The target is myo-inositol-1(or 4)-monophosphatase from Actinomycetes.

Target sequence: MNVTVKDPVTTWTSRLQVARQAAEAAADAIRDQFGQRFVNAYKGPHDVQLTADVIAQKVIVDALREACPGYGIVAEEDEFDRWGGEEFLWAVDPLDGTNNFGYGIAHCALAISLFHDEDVVLAVVADPLTGRTAHCVRGGPLTPRPVPDAGTPLHRATVSLVTGYAEDGRAWGHGFAGWMSERCKRVVNMWAPALDLALVAGGALDAMVCRDAALLDVCAGMFLVAESGGHVVGLDGGPLAVRRSMHERPVSFVAARSPVLAADLLEQVRAYDASRRPAHEGAAAG

Starting binder sequence: MNYTIEEYKEMLRILKHAIKVVAKLAIKNEKGNPKLYNSLYRLYIELQVKYFFTKFKLSMEEAKQ

Predicted complex (target, then binder):
């Protein structure tokens, strides 16, 4: 005899409300620190942990533990940086765009997603400065509803570019931005991938090309793009659905409003990579 | 531990006052006593976290009404 889960949409909707309220509380807690560099720790030459990151994470984690006891939590800071095997696992990026926040550049977000086993079942991306949020449950509509896709061709597209902080990723990103500057309308590199993916999902950006991101940084946004009717493809060309096991390696992908734009951008990544090869490697067979 | 809506509101009022007091004491000691300043700054952070967690609890309780 099988026990059928009755009304999982009600369960996910209740959990989405918890996540939205946790994000709102954390946003309220940090908003007055915008533009203030209260550094808690340096994470490397291009990355930093602010006091705001610590506060936002503590507020979110405490709220999630209170409302959903027994759920696992993975978060960016401190002792929460381990991906567990719990049936239900909250993934928390307490402040996406930390450097922007500290310098007073209004381009940052808080991101919360819930995994049920391998799959994301809900996500929230919240802009702490504007009060805007993007959120949905799996199978439900994106809130707010996205602007309809206009079928924007590559040469008219605004494309976000995000790379990891590793030396080779940064060099690749600088060159690829130059490559794309003559091939699309605009390239933006704003160092807030969760927010930019939410903007793709909603229609403010046409696409994002992402290389070597940590899953924690992008899982909420990738889910929102997919649930909004957008397209997420791996650099190998196949559809890429977010899975918990992807945390084990860096994630690279194209997220776009349409399948044609996704394909065109993937072609550009491949053409750029081919253009970079030293003469001594020779031409690869197609 | 769950409180009534009015109890949560009272807790928020008390925490807001405590945050103001601790912030003033931290500023007062910033130049002359670095160890005390650092302790007060950590306390300020802890009070902020508790204030906003309490606010979250209030909003969850209000949603049940």
């Amino acid at each position: 005899m099988n026990v059928t889960v009755k009304d999982p949409v009600t369960t996910w909707t209740s959990r989405l409300q918890v996540a939205r309220q946790a994000a709102e509380a954390a946003a309220d807690a940090i908003r007055d620190q915008f533009g203030q560099r209260f550094v808690n720790a340096y994470k490397g030459p291009h990355d930093v942990q602010l006091t705001a990151d610590v506060i936002a994470q503590k507020v979110i984690v405490d709220a999630l533990r209170e409302a959903c006891p027994g759920y696992g939590i993975v978060a960016e800071e401190d002792e929460f940086d381990r991906w567990g095997g719990e049936e239900f696992l909250w993934a928390v990026d307490p402040l996406d765009g930390t450097n922007n926040f500290g310098y007073g550049i209004a381009h940052c977000a808080l991101a919360i997603s819930l995994f049920h086993d391998e799959d994301v079942v809900l996500a929230v991306v919240a802009d702490p400065l504007t009060g805007r949020t993007a959120h949905c449950v799996r199978g439900g509509p994106l809130t707010p509803r996205p602007v309809p896709d206009a079928g924007t061709p590559l040469h008219r597209a605004t494309v976000s570019l995000v790379t990891g902080y590793a030396e080779d990723g940064r060099a690749w990103g600088h060159g690829f931005a130059g490559w794309m500057s003559e091939r699309c309308k605009r390239v933006v590199n704003m160092w807030a991938p969760a927010l930019d993916l939410a903007l793709v999902a909603g229609g403010a950006l046409d696409a994002m090309v992402c290389r070597d991101a940590a899953l924690l940084d992008v899982c909420a946004g990738m889910f929102l793009v997919a649930e909004s009717g957008g397209h997420v493809v791996g650099l190998d060309g196949g559809p890429l659905a977010v899975r918990r096991s992807m945390h084990e390696r860096p994630v690279s992908f194209v997220a776009a409003r349409s399948p044609v734009l996704a394909a065109d951008l993937l072609e550009q990544v491949r053409a750029y990579d081919a253009s970079r090869r030293p003469a001594h490697e020779g031409a690869a067979a197609g | 531990m769950n409180y009534t809506i009015e109890e949560y509101k009272e807790m928020l009022r008390i925490l807001k006052h405590a945050i103001k007091v601790v912030a003033k004491l931290a500023i007062k000691n910033e130049k002359g006593n670095p160890k005390l300043y650092n302790s007060l700054y950590r306390l300020y952070i802890e009070l902020q976290v508790k204030y906003f967690f309490t606010k979250f609890k209030l909003s969850m309780e209000e949603a049940k009404q």

Every structure and outcome here is a computed prediction, not a laboratory measurement.

The first mutant changes two residues in the second helix of the starting binder, Met60 to Arg and Ala63 to Ser. Met60 rests against target Gln21, while Ala63 only grazes target Gln17 and Gln21. The double variant is predicted to bind the target better. Arg60 keeps the packing against Gln21 and adds a hydrogen bond to it, and both Ser63 and the binder's unchanged Ser59 gain hydrogen bonds to the same residue. A glutamine amide can donate and accept hydrogen bonds, so polar neighbours probably suit it, although this mutant cannot divide the credit between its two mutations. Both are kept in the template, the best design so far, on which each new mutant is built.

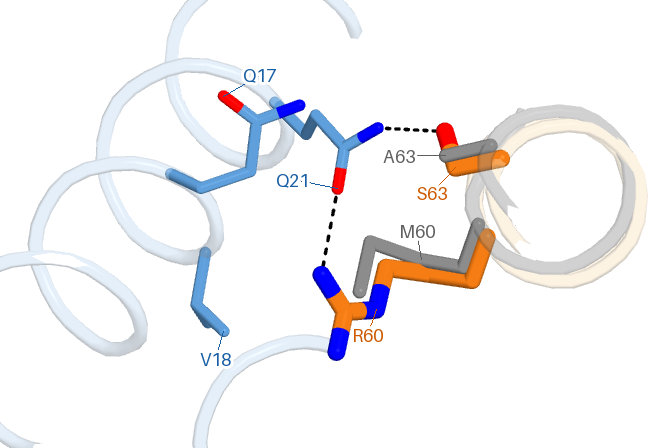
Met60 to Arg and Ala63 to Ser beside target Gln17, Val18 and Gln21, with old side chains in gray, new ones in orange and target residues in blue. Each close-up shows one of several predicted models, with close polar atoms joined by dashes; the text counts only contacts that most of the models share.

The next mutant combines Phe53 to Leu with Phe56 to Trp. In the template, Phe53 lies against target Asp62, Ala63 and Glu66, and Phe56 against target Gln21, Ala22 and Ala63. Once these mutations are introduced, the design is predicted to become a far weaker binder. It can no longer be placed reliably on the target, so no new contacts can be assigned. Leucine may cover too little of the helical surface, or tryptophan may be too bulky for the space over the two alanines, but the effects cannot be separated. Both phenylalanines stay.

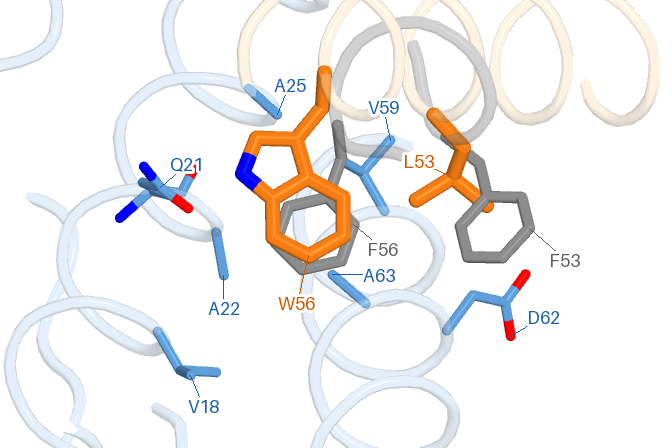
Phe53 to Leu and Phe56 to Trp, with target residues including Gln21, Ala22, Asp62 and Ala63.

Gln48 to Glu alters a residue of the binder's second helix that has no consistent contact with the target in this template. Predicted affinity following the mutation turns out much lower, and the bound arrangement becomes uncertain. The contacts do not explain this loss. Since glutamate is nearly the same shape as glutamine, one possibility is that a negative charge is poorly tolerated at the edge of a site with both nonpolar and acidic residues. The mutation is discarded.

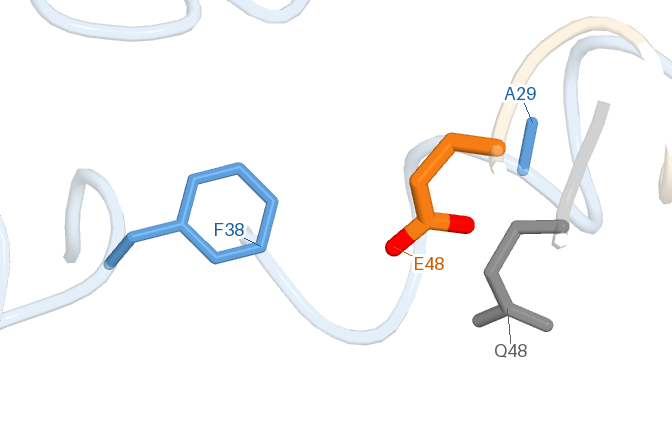
Gln48 to Glu, shown with target Ala29 and Phe38.

One helical turn earlier, Tyr44 to Trp replaces another binder residue that lacks a steady partner on the target. The Trp44 variant is expected to bind the target better than the template does. Its indole ring packs against target Ile55, which the binder's Ile45 and Val49 already touch in the template. The larger ring system probably reaches nonpolar surface that tyrosine does not, extending an existing hydrophobic patch. Trp44 joins Arg60 and Ser63 in the template.

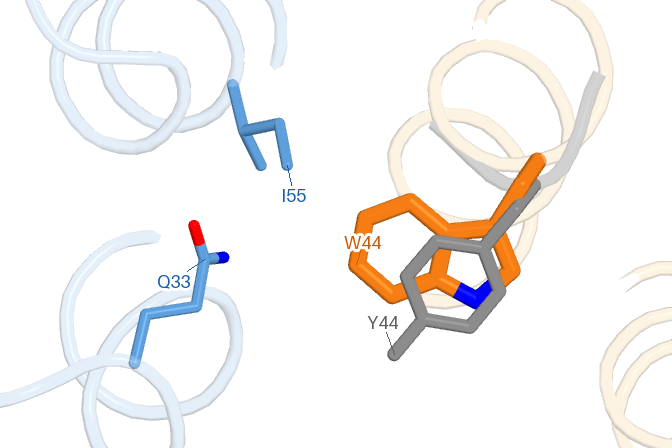
Tyr44 to Trp, shown with target Gln33 and Ile55.

Val49 to Gln changes a binder residue that sits against Ile55, Lys58 and Val59 on one target helix. With glutamine introduced, the modelled binder becomes far weaker, and no dependable complex emerges. The compact valine seems well matched to the two branched target side chains and the hydrocarbon portion of the lysine. Glutamine is longer, and its amide would probably be shielded from water without finding a hydrogen-bonding partner. The template keeps Val49.

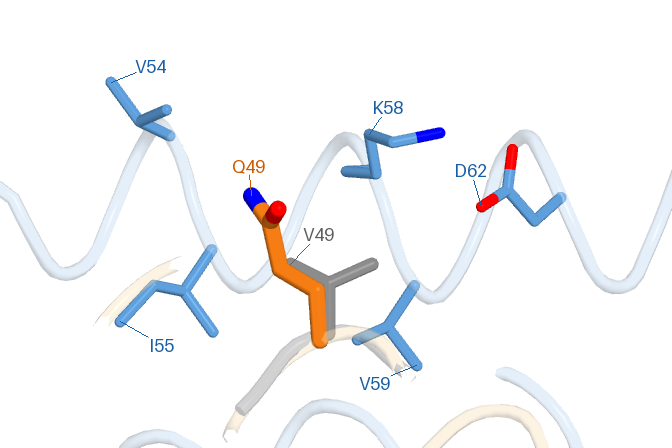
Val49 to Gln, with target Val54, Ile55, Lys58, Val59 and Asp62.

Phe56 to His exchanges the binder ring that spans two target helices, touching Gln21 and Ala22 on one and Ala63 on the other. Computed affinity after this exchange turns out far lower. The binder has no well-defined position on the target, and here the loss belongs to position 56 alone. Histidine is aromatic but smaller and much more polar than phenylalanine, so it is probably a poor cover for the alanine methyl groups. Phe56 is retained.

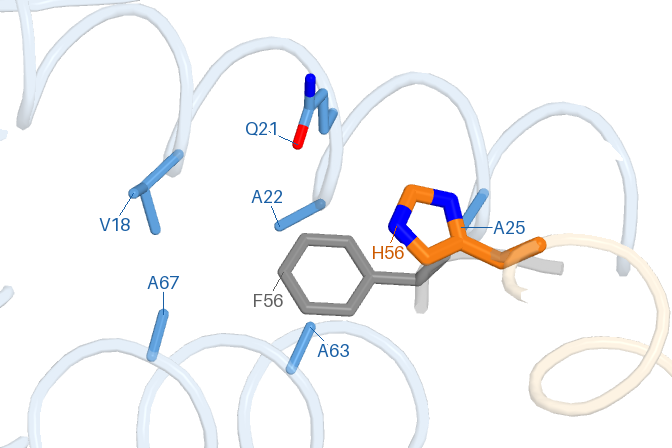
Phe56 to His, with target Val18, Gln21, Ala22, Ala25, Ala63 and Ala67.

Arg60 to Met restores the binder's starting residue while leaving Trp44 and Ser63 in place. In the current template, Arg60 packs against target Gln21, although the earlier hydrogen bond is not evident. The Met60 variant is predicted to bind the target worse. Methionine makes only glancing contact with target Gln21 and Ala67. This reversal indicates that arginine contributes in its own right, perhaps because its long, polar-tipped side chain lies more fully along the glutamine. Arg60 remains in the template.

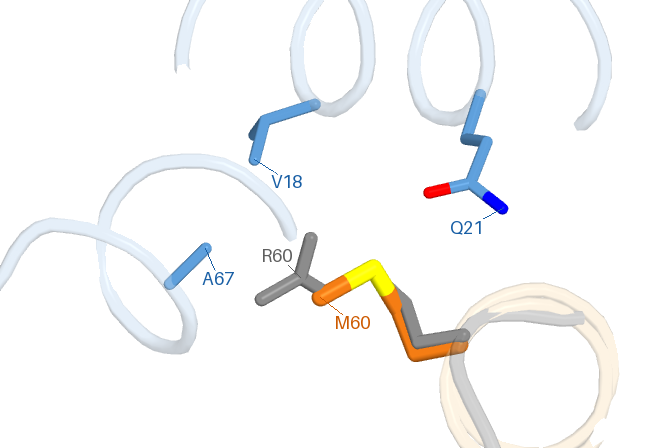
Arg60 to Met, shown with target Val18, Gln21 and Ala67.

Another mutant pairs Phe52 to Leu with Phe56 to Arg. The binder's Phe52 covers target Asp28, Ala29 and Val59, and Phe56, one turn along, covers target Gln21, Ala22 and Ala63. Once the pair is introduced, the design is expected to be a much weaker binder, and the prediction does not settle on a trustworthy binding mode. Two rings that bridge the target helices are removed together, and a charged group is directed at largely nonpolar surface. Either mutation could be responsible, so the cost of Leu52 alone is unknown. Neither is carried forward.

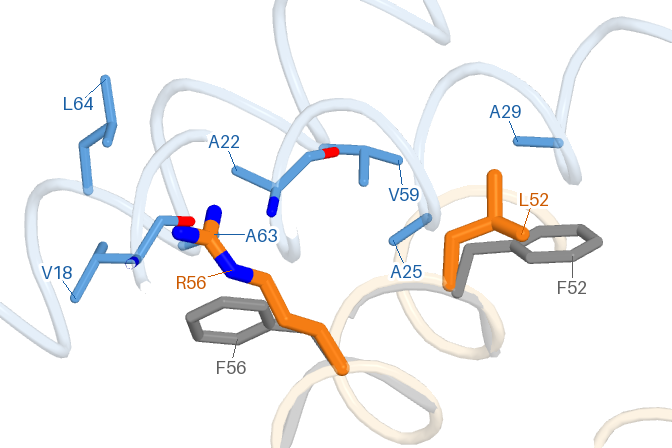
Phe52 to Leu and Phe56 to Arg laid onto the template's pose, with target residues including Ala22, Ala25, Ala29, Val59 and Ala63.

Ser63 to Ala returns binder position 63 to its starting residue. In the template, the serine forms a hydrogen bond with target Gln21. Predicted affinity following this reversal turns out lower. The alanine merely brushes Gln21, and two other contacts disappear: the hydrogen bond from binder Ser59 to Gln21, and the packing of binder Lys57 against target Glu66. The hydroxyl may therefore help seat this whole end of the helix. Like Arg60, Ser63 appears to make its own contribution, and it is kept.

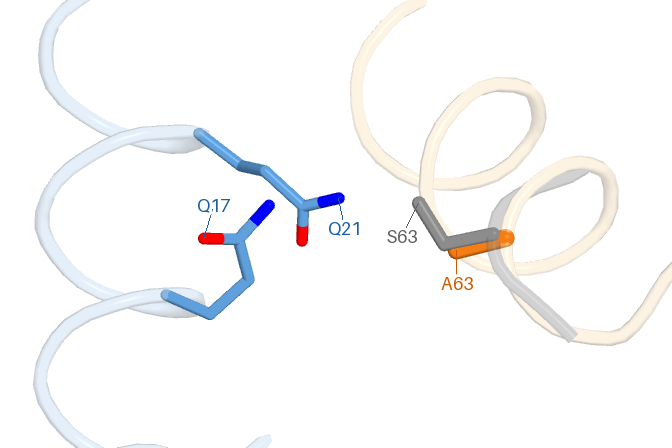
Ser63 to Ala, shown with target Gln17 and Gln21.

Met1 to Lys changes the binder's N-terminal residue, which lies in a loop and has no regular contact with the target. The Lys1 variant is predicted to bind about as well as the template. Lysine likewise finds no stable partner. A backbone hydrogen bond appears between binder Ser59 and target Gln21, far along the chain, but brings no clear advantage. Position 1 is probably too remote from the interface for this exchange to matter, and the template keeps Met1.

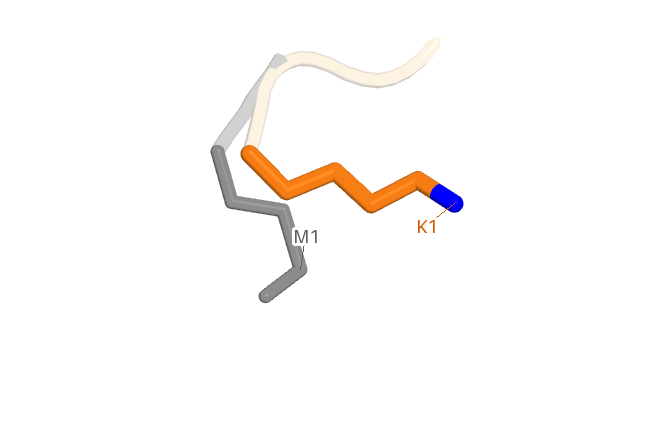
Met1 to Lys, with no target residue close enough to be drawn.

Val49 to Trp puts an aromatic side chain where the binder's valine meets target Ile55, Lys58 and Val59. Once tryptophan is introduced, the modelled binder becomes far weaker and lacks a credible placement on the target. Hydrophobic character is apparently not enough here. Glutamine and tryptophan differ greatly in polarity but are both larger than valine, which suggests that the space between the binder and target helices is tight at this point. Val49 again stays.

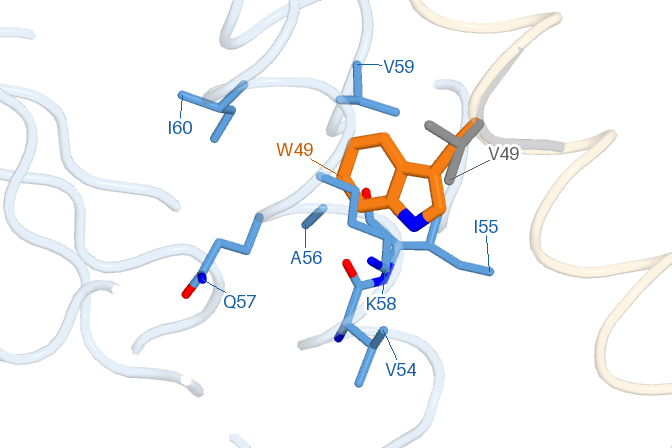
Val49 to Trp laid onto the template's pose, with target residues Val54 through Ile60.

Lys55 to Glu reverses the charge of the binder residue that forms a salt bridge with target Asp28. Computed affinity following the mutation turns out much lower, with no reliable bound structure to inspect. The likely reason is electrostatic: an attractive pair gives way to two neighbouring carboxylates that repel each other. Lys55 is retained.

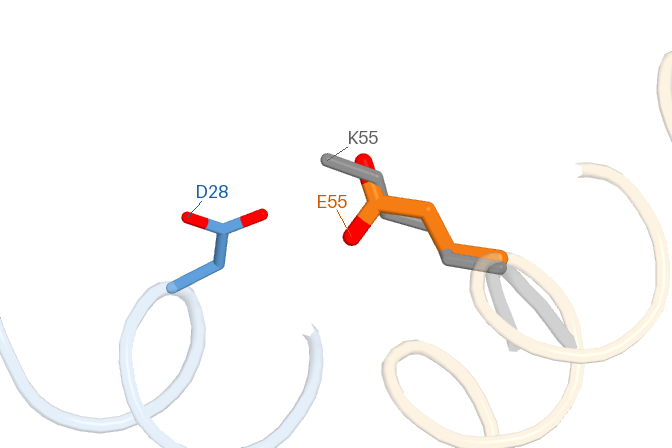
Lys55 to Glu laid onto the template's pose, with target Asp28.

Phe56 to Leu substitutes an aliphatic side chain for the binder ring that contacts target Gln21, Ala22 and Ala63. The Leu56 variant is predicted to bind the target far worse, and its position on the target is left in doubt. Leucine is nonpolar, so polarity alone cannot explain the losses at this position. Taken with histidine, it suggests that the site favors a broad, flat, nonpolar face. The tryptophan and arginine mutants are also consistent with a close fit to phenylalanine, though each carries a second mutation. The template is unchanged.

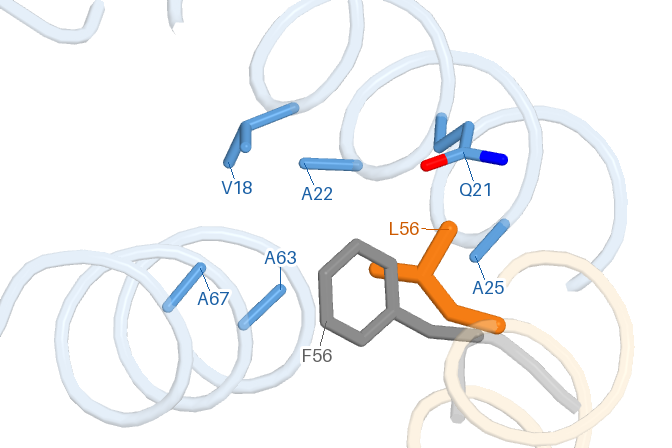
Phe56 to Leu laid onto the template's pose, with target Val18, Gln21, Ala22, Ala25, Ala63 and Ala67.

Gln48 to Met revisits a binder position whose contacts have changed: in the template containing Trp44, the glutamine lies against target Ile55. Once methionine is introduced, the design is predicted to become a tighter binder. Met48 touches the same isoleucine, so no new partner accounts for the gain. A flexible, nonpolar side chain probably matches that surface better than an amide does, a reading that also fits the large loss with charged glutamate. Met48 is carried forward.

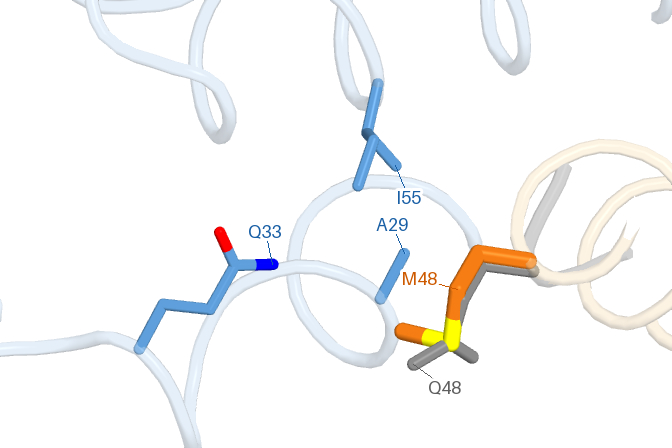
Gln48 to Met, shown with target Ala29, Gln33 and Ile55.

This last mutant is the best design overall. It carries Tyr44 to Trp, Gln48 to Met, Met60 to Arg and Ala63 to Ser, and it is predicted to bind far better than the starting binder, through a confidently modelled interface.

Final binder sequence: MNYTIEEYKEMLRILKHAIKVVAKLAIKNEKGNPKLYNSLYRLWIELMVKYFFTKFKLSREESKQ

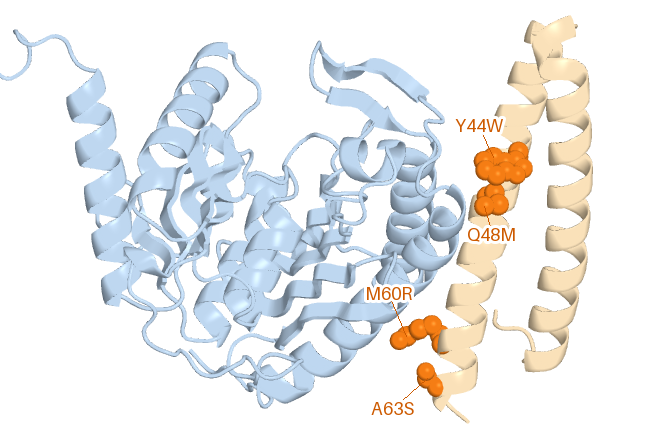
The whole final complex, with the target in pale blue, the binder in pale orange and the side chains that differ from the start as orange spheres.

For this target, the predictions favor a binder that lays one helix across a largely helical site, with nonpolar side chains at the centre. Binder position 49 suits a compact valine against target Ile55, Lys58 and Val59, and position 56 suits phenylalanine over target Gln21, Ala22 and Ala63. The binder's Phe52 and Phe53 complete this core, although neither is tested alone. Toward one end, tryptophan at 44 and methionine at 48 are favored against target Ile55, while the untested Tyr41 and Ile45 contact target Thr51.

At the other end, the predictions favor polar side chains around target Gln21, namely binder Arg60 and Ser63, accompanied by a hydrogen bond from Ser59. Positive charges face the target's acids, with binder Lys55 paired with Asp28 and the untested Lys57 with Glu66. The changes to avoid, by the same predictions, are larger side chains at 49, replacements for Phe56, negative charge at 48 or 55, and a return to nonpolar residues at 60 or 63.